# Editing a nanobody against a Mesorhizobium DUF5333 protein

Target, a DUF5333 domain-containing protein from an unclassified Mesorhizobium: MKITLVLFMLIPATANANELADVVPSGSNPRIVRTVDFVNKLMATTMLCENAIGREQYQAARQIGLSRFTEYAGKEKALEYIKGIEQRFSADPRMMTMQKTADRLKCTERINDIYFEYSDL

Starting nanobody: QVQLQESGGGLVQAGGSLRLSCAASGIVDFLLNMAWYRQTPGKQRERIAIIKPNGGARYVDSVKGRFTISRDDAKNTMYLQMNSLIPEDTAVYYCNLRRISNGELRDFWGRGTQVTVSS

In silico complex, binder last:
């Protein structure tokens, strides 16, 4: 399937921002909203790319997410949110299929682009 | 293991130019985003420019239009062209690279190079 990049971009950004609003105060400042977007994209991409690039990128993404969300909402809520991301990924059969066909070069470029896009955080 | 070495710093009159270089060695994976930081005494290091492998770059407002970050991936070298220098640009300039090591995102730094801009 050649259209994997479009599917990558649709799933992480929108679903998870609303869920973090329940973990942090309503009307959160734009930096918190961007941090949620960053972690969602990074975790989803590194999980999707695991077969191509190994697990180390995902482990780092998870630690970043846990650390950043702990600062905003405390460790218990942060862990709940991180586990929620993992559970939604595991429950989607399209993600499991795309994981088997992920390309190492494209995965590396996408992960670097995410770090670059959110380098202000 | 990653090693970074800056060069090209020095003393320059206001309005002048310098070009900094950062040579990277020990990179065995894939090309990474690289950045320039600077630090004045008593302040935290400030990232002033970042560049990704395909050459896209971002700058802080205080250096936009005056500084240009670039890279030569064949030489594993990053550059910072600094034009229209002002005394406020006086700082130690550091080359930075971030990579995953043992499941963690880690910063790697050079030793720094002093840039001093005199009136």
């Amino acid at each position: 399937m050649k259209i994997t990049l479009v599917l990558f971009m649709l799933i992480p950004a929108t679903a998870n921002a609303n869920e973090l609003a329940d973990v942090v105060p309503s009307g959160s400042n734009p930096r918190i909203v961007r941090t949620v977007d960053f972690v969602n994209k990074l975790m989803a991409t590194t999980m999707l790319c695991e077969n191509a690039i190994g697990r180390e990128q995902y482990q780092a993404a998870r630690q970043i997410g846990l650390s950043r969300f702990t600062e905003y909402a405390g460790k218990e809520k942060a862990l709940e949110y991180i586990k929620g991301i993992e559970q939604r990924f595991s429950a989607d059969p399209r993600m499991m299929t795309m994981q088997k066909t992920a390309d190492r070069l494209k995965c590396t470029e996408r992960i670097n682009d995410i770090y670059f896009e959110y380098s202000d955080l | 293991q990653v090693q970074l070495q800056e060069s090209g710093g020095g003393l320059v009159q206001a309005g002048g130019s310098l070009r900094l270089s950062c040579a990277a060695s020990g990179i065995v994976d894939f090309l990474l985003n690289m950045a320039w930081y600077r630090q004045t005494p008593g302040k935290q290091r400030e990232r002033i420019a970042i560049i990704k492998p395909n050459g896209g770059a971002r700058y802080v407002d205080s250096v936009k239009g005056r500084f240009t970050i670039s890279r030569d991936d064949a030489k594993n070298t990053m550059y910072l062209q600094m034009n229209s220098l002002i005394p406020e640009d006086t700082a130690v300039y550091y080359c930075n690279l971030r990579r995953i090591s043992n499941g963690e995102l880690r910063d790697f730094w050079g030793r720094g190079t002093q840039v001093t801009v005199s009136s």

The site comprised two helical stretches of the target, Glu56 to Ile64 and Thr108 to Glu117, and the loop residues Ser119 and Asp120. At the start, the binder's CDR3 lay along the first stretch, while CDR1, CDR2 and framework Arg47 faced the second stretch and the loop. Numbering is sequential along each chain and follows no antibody scheme. All structures and binding effects here came from computation, not experiment.

## 1. I51F and S101V

Predicted binding after I51F and S101V was sharply reduced. Binder Ile51 in CDR2 had only grazed target Phe116, as had CDR3 Ser101 with target Glu56. The variant had no reliable pose, which such faint contacts did not explain, so the starting design remained the running best.

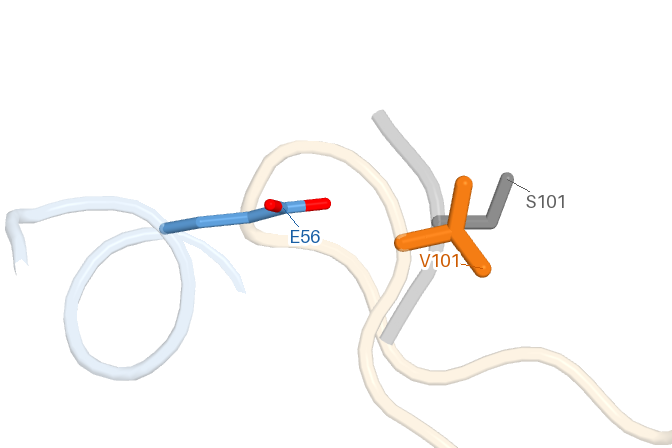
S101V laid onto the earlier pose near target Glu56, with the old side chain gray, the new one orange and target residues blue. Throughout, dashed lines are the polar contacts of just the one model drawn; a bond that most other predictions lack is treated as absent in the text.

## 2. R58K and E104R

Looking at R58K and E104R, the computed verdict was favorable. In CDR2, Lys58 preserved the arginine's hydrogen bonds to the backbone of target Phe116 and Glu117, and still rested against Phe116. In CDR3, Glu104 had brushed target Ala60, and Arg104 also reached lightly to Gln63. Trading a negative charge for a positive one may have suited this acidic site, although neither edit was tested alone. Both were carried forward.

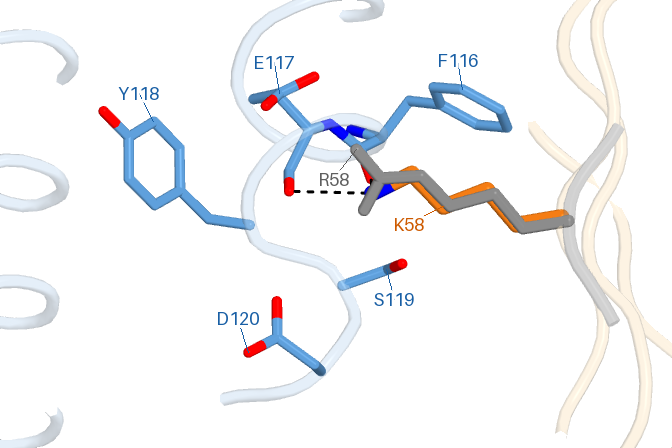
R58K beside target Phe116, Glu117 and Ser119.

## 3. I50M and R99A

The I50M and R99A form was predicted to perform better than the running best. CDR2 Ile50 had leaned on target Phe116, and the longer, flexible methionine extended this contact to Ser119. CDR3 position 99 made no lasting contact as either arginine or alanine.

Elsewhere, binder Leu31 lost its backbone hydrogen bond to target Asn112, binder Leu105 left target Tyr115, and binder Asp29 approached the like-charged target Glu56. The wider packing may have outweighed these costs, but the credit could not be divided. Both edits joined the running best.

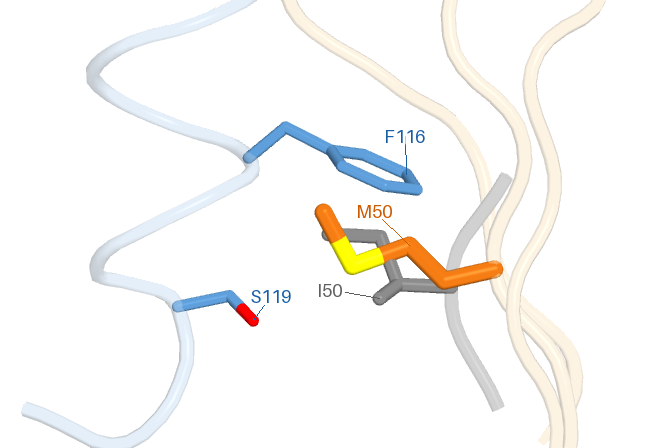
I50M beside target Phe116 and Ser119.

## 4. I51R and A57P

Upon I51R and A57P, the complex was predicted to form far less readily. Binder Ile51 and Ala57, both in CDR2, had only skimmed target Phe116, and the variant could not be placed with confidence. A new charge or proline's rigid backbone might have disturbed the loop. The pair was dropped.

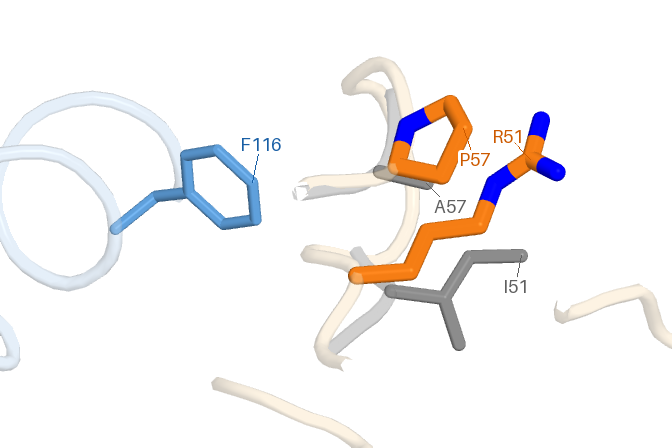
I51R and A57P laid onto the earlier pose near target Phe116.

## 5. G56S and L105I

With G56S and L105I in place, the modelled binder plausibly bound much worse. CDR2 position 56 lost its faint contact with target Phe116. CDR3 Leu105 had nestled against target Ile64, but the binder now sat differently: Ile105 made backbone hydrogen bonds to target Ser26, Gly27 and Ser28, and lay against Ser28 and Pro30. Losing glycine's flexibility or changing leucine's branching may have unsettled the earlier pose. Neither edit was kept.

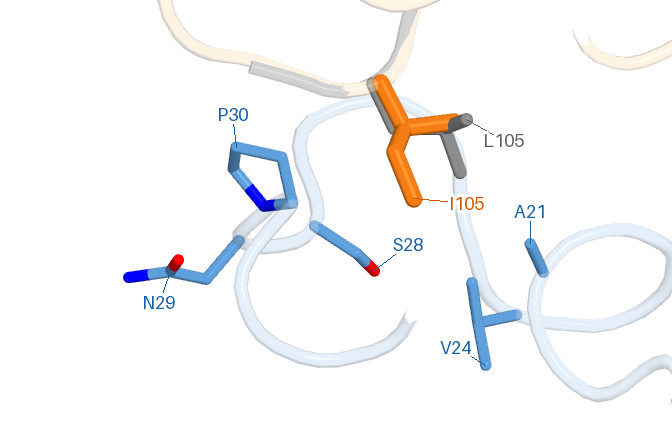
L105I near target Ser28 and Pro30, with the old binder laid onto the new pose.

## 6. L32I and I51P

Computed binding after L32I and I51P fell steeply, and both were discarded. Binder Leu32 in CDR1 lay against target Tyr115 in the running best, while Ile51 was marginal to Phe116. No dependable pose emerged. Isoleucine, branched closer to the backbone, may have fitted the ring poorly, or proline may have distorted CDR2.

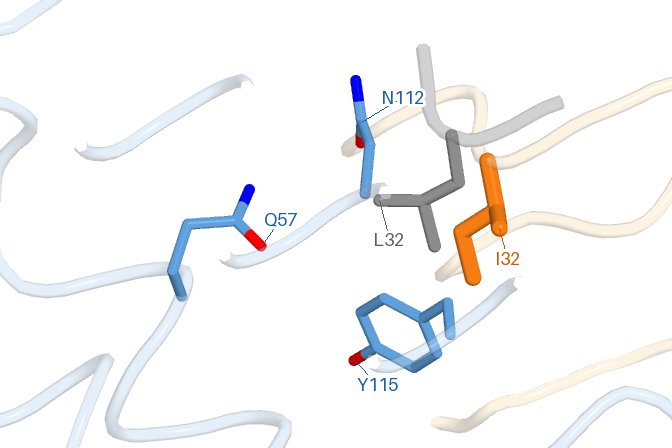
L32I near target Gln57, Asn112 and Tyr115.

## 7. L32Y and R104K

For L32Y and R104K, the predicted verdict was strongly unfavorable. Binder Leu32 had met target Tyr115, and binder Arg104 by now rested on target Gln63. The variant's placement was uncertain. Tyrosine may have been too bulky, and lysine kept the charge but lacked arginine's flat guanidinium group. The running best stood.

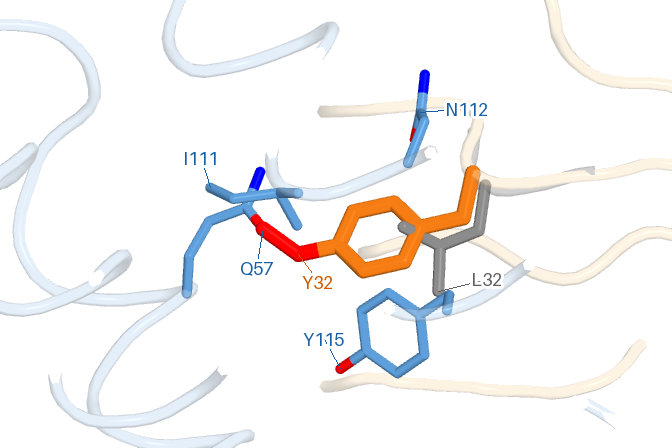
L32Y near target Gln57, Ile111, Asn112 and Tyr115.

## 8. I100Y and G103L

Against the target, the I100Y and G103L form was predicted to perform far worse than the running best. In CDR3, Ile100 had fitted against target Glu56, Gln57 and Ala60, and Gly103 had made a backbone-to-backbone hydrogen bond with Ala60. Enlarging both plausibly crowded this close approach to the helix. The variant found no convincing pose and was set aside.

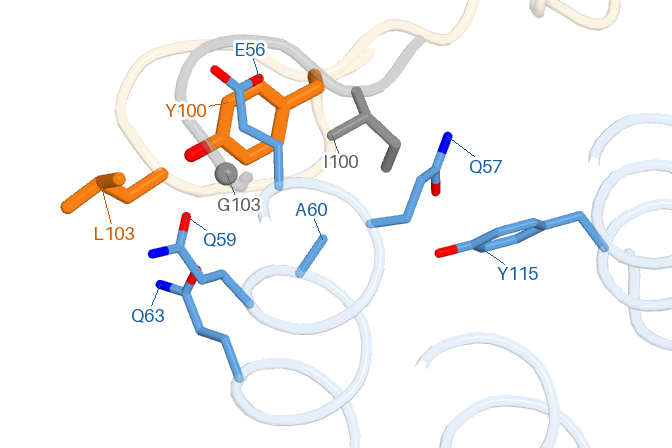
I100Y and G103L laid onto the earlier pose near target Glu56, Gln57, Gln59 and Ala60.

## 9. A57M and K58E

Upon A57M and K58E, the modelled complex formed much less readily. Binder Ala57 had been peripheral, but Lys58 had lain against target Phe116 and hydrogen-bonded to its backbone and to Ser119. Glutamate cannot donate such bonds and might be repelled by target Glu117, though the methionine could also have contributed. No trustworthy pose remained, and both edits were dropped.

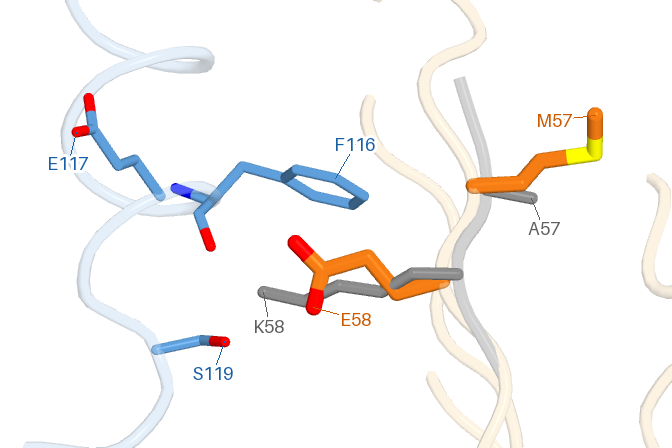
K58E and A57M laid onto the earlier pose near target Phe116, Glu117 and Ser119.

## 10. G56P and A57V

With G56P and A57V in place, the binder was expected to bind far worse. Both CDR2 residues had touched target Phe116 only lightly, yet the variant had no reliable placement. The loop's shape may have depended on small residues here. Neither edit was retained.

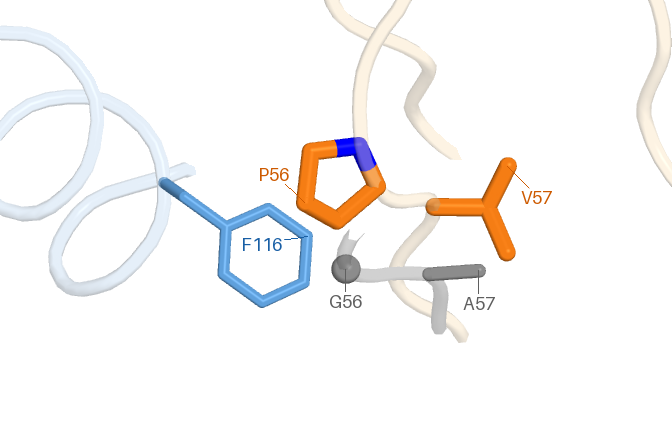
G56P and A57V near target Phe116.

## 11. I51M and G103S

Predicted binding after I51M and G103S was essentially unchanged. Binder Met51 grazed target Phe116 as isoleucine had. Binder Ser103 kept the backbone bond to target Ala60, and also touched and hydrogen-bonded to Gln59. Binder Pro53, however, lost its packing against target Asn112, perhaps offsetting that gain. The running best stayed as it was.

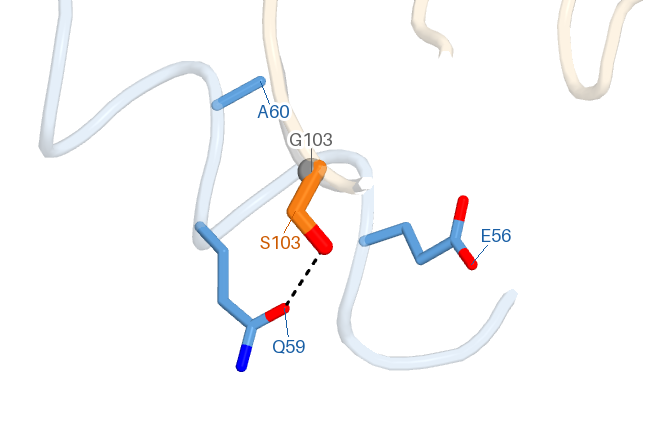
G103S beside target Glu56, Gln59 and Ala60.

## 12. F30Y and L31W

Looking at F30Y and L31W, the computed verdict was heavily unfavorable. In CDR1, Phe30 had rested on target Gln57, and Leu31 had brushed target Asn112. The added hydroxyl or the large indole may have lacked room, but without a dependable pose the cause stayed open. The pair was discarded.

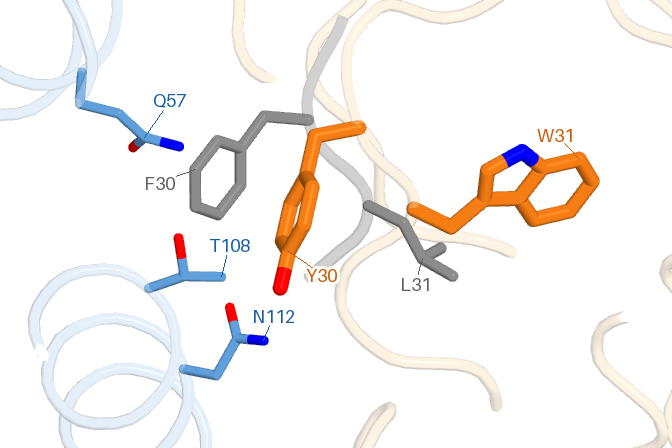
F30Y and L31W laid onto the earlier pose near target Gln57, Thr108 and Asn112.

## 13. P53V and A57P

The P53V and A57P form was predicted to fall far short of the running best. Binder Pro53 had sat against target Asn112, with Ala57 at the fringe of Phe116. Removing one proline and adding another may have reshaped CDR2, though A57P had already accompanied a large predicted loss without P53V. The variant could not be positioned reliably and was dropped.

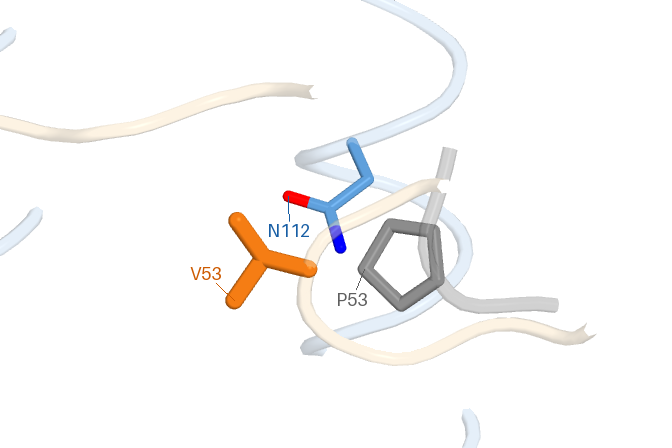
P53V near target Asn112.

## 14. K52L and S101N

Upon K52L and S101N, the complex was predicted to form far less readily. CDR2 Lys52 had made a salt bridge with target Asp113 while lying against Phe116. Leucine packed among target Asn112, Tyr115 and Phe116 but could not pair with the charge. Binder position 101 lost its light touch on target Glu56.

The pose shifted. Binder Leu32 reached target Ile64, and binder Asn54 and Arg98 hydrogen-bonded to target Asn112 and the Leu121 backbone, respectively. Binder Asp29 left target Glu56, while Phe30 and Pro53 lost their packing. The salt bridge may have anchored the earlier pose, although S101N was not tested separately. Neither edit was kept.

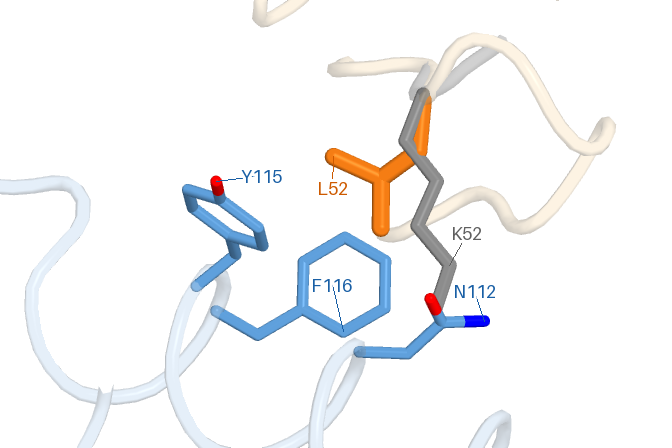
K52L near target Asn112, Tyr115 and Phe116, with the old binder laid onto the new pose.

## 15. L32E and I100A

With L32E and I100A in place, the modelled binder plausibly bound much worse. Glutamate put a charge where binder Leu32 had met target Tyr115, and alanine removed most of the side chain that binder Ile100 had set against target Glu56, Gln57 and Ala60. Either loss of nonpolar packing could explain why no credible pose appeared. The running best stood.

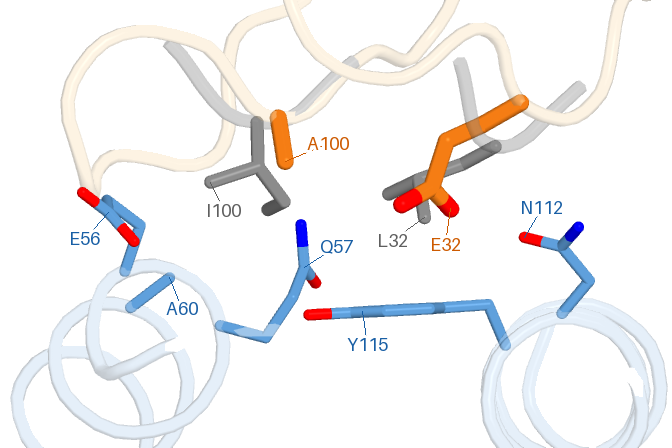
I100A and L32E near target Glu56, Gln57, Ala60, Asn112 and Tyr115.

## 16. S101L and G103E

Computed binding after S101L and G103E was greatly reduced. Binder Leu101 lost serine's slight contact with target Glu56. Binder Glu103 lay against target Glu56 and Gln59, without glycine's backbone bond to Ala60. Binder Phe30 gained contact with target Ile111, but the lost bond and neighboring carboxylates may have counted for more. Both edits were dropped.

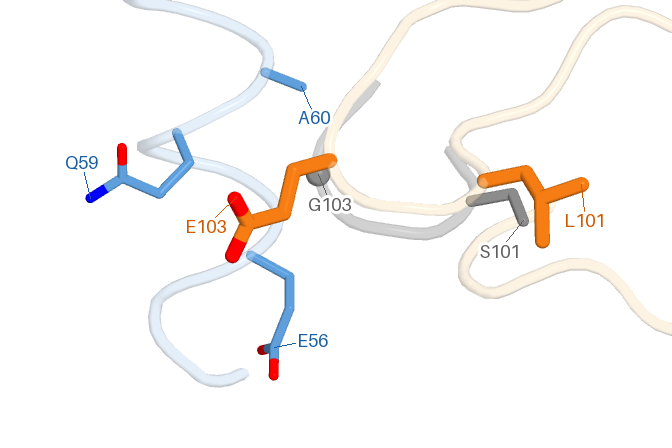
G103E and S101L near target Glu56, Gln59 and Ala60.

## The overall best

Candidate 3, carrying I50M, R58K, R99A and E104R, was the overall best. It was predicted to bind far better than the start, with a confidently modelled interface.

Final sequence: QVQLQESGGGLVQAGGSLRLSCAASGIVDFLLNMAWYRQTPGKQRERIAMIKPNGGAKYVDSVKGRFTISRDDAKNTMYLQMNSLIPEDTAVYYCNLRAISNGRLRDFWGRGTQVTVSS

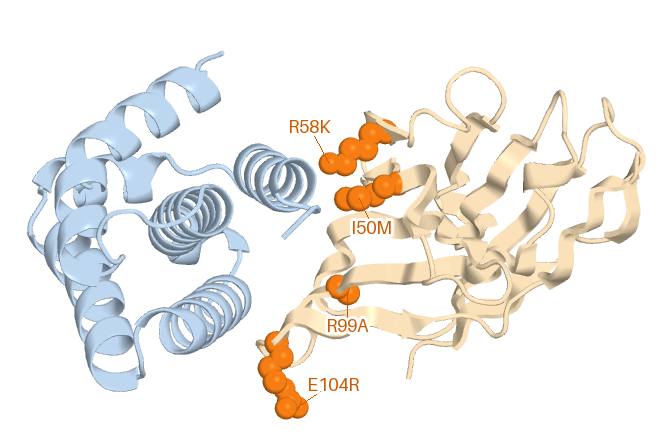
The whole final complex, with the target pale blue, the binder pale orange and side chains differing from the start as orange spheres.

## What this target wants from a binder

Around target Phe116, the predictions favored a binder with flexible, nonpolar Met50, Lys52 to pair with target Asp113, and a positive hydrogen-bond donor at 58. Binder Arg47 bonded to target Ser119, and Asn54 to target Glu109. Binder Phe30, Leu32 and Pro53 supplied packing against target Gln57, Tyr115 and Asn112, respectively.

Along target Glu56 to Ile64, the predictions favored medium-sized aliphatic side chains at binder positions 100 and 105 (isoleucine and leucine), arginine at 104, and glycine or serine at 103, preserving the backbone bond to target Ala60.

The predictions disfavored new acidic residues facing this acidic site, extra bulk in CDR1 or at 100 and 103, and new prolines in CDR2. Light contact did not imply freedom to edit: every candidate altering binder Gly56, Ala57 or Ser101 was predicted to bind far worse, and at 51 only methionine appeared tolerated. Because all edits came in pairs, each single-position preference remained an inference.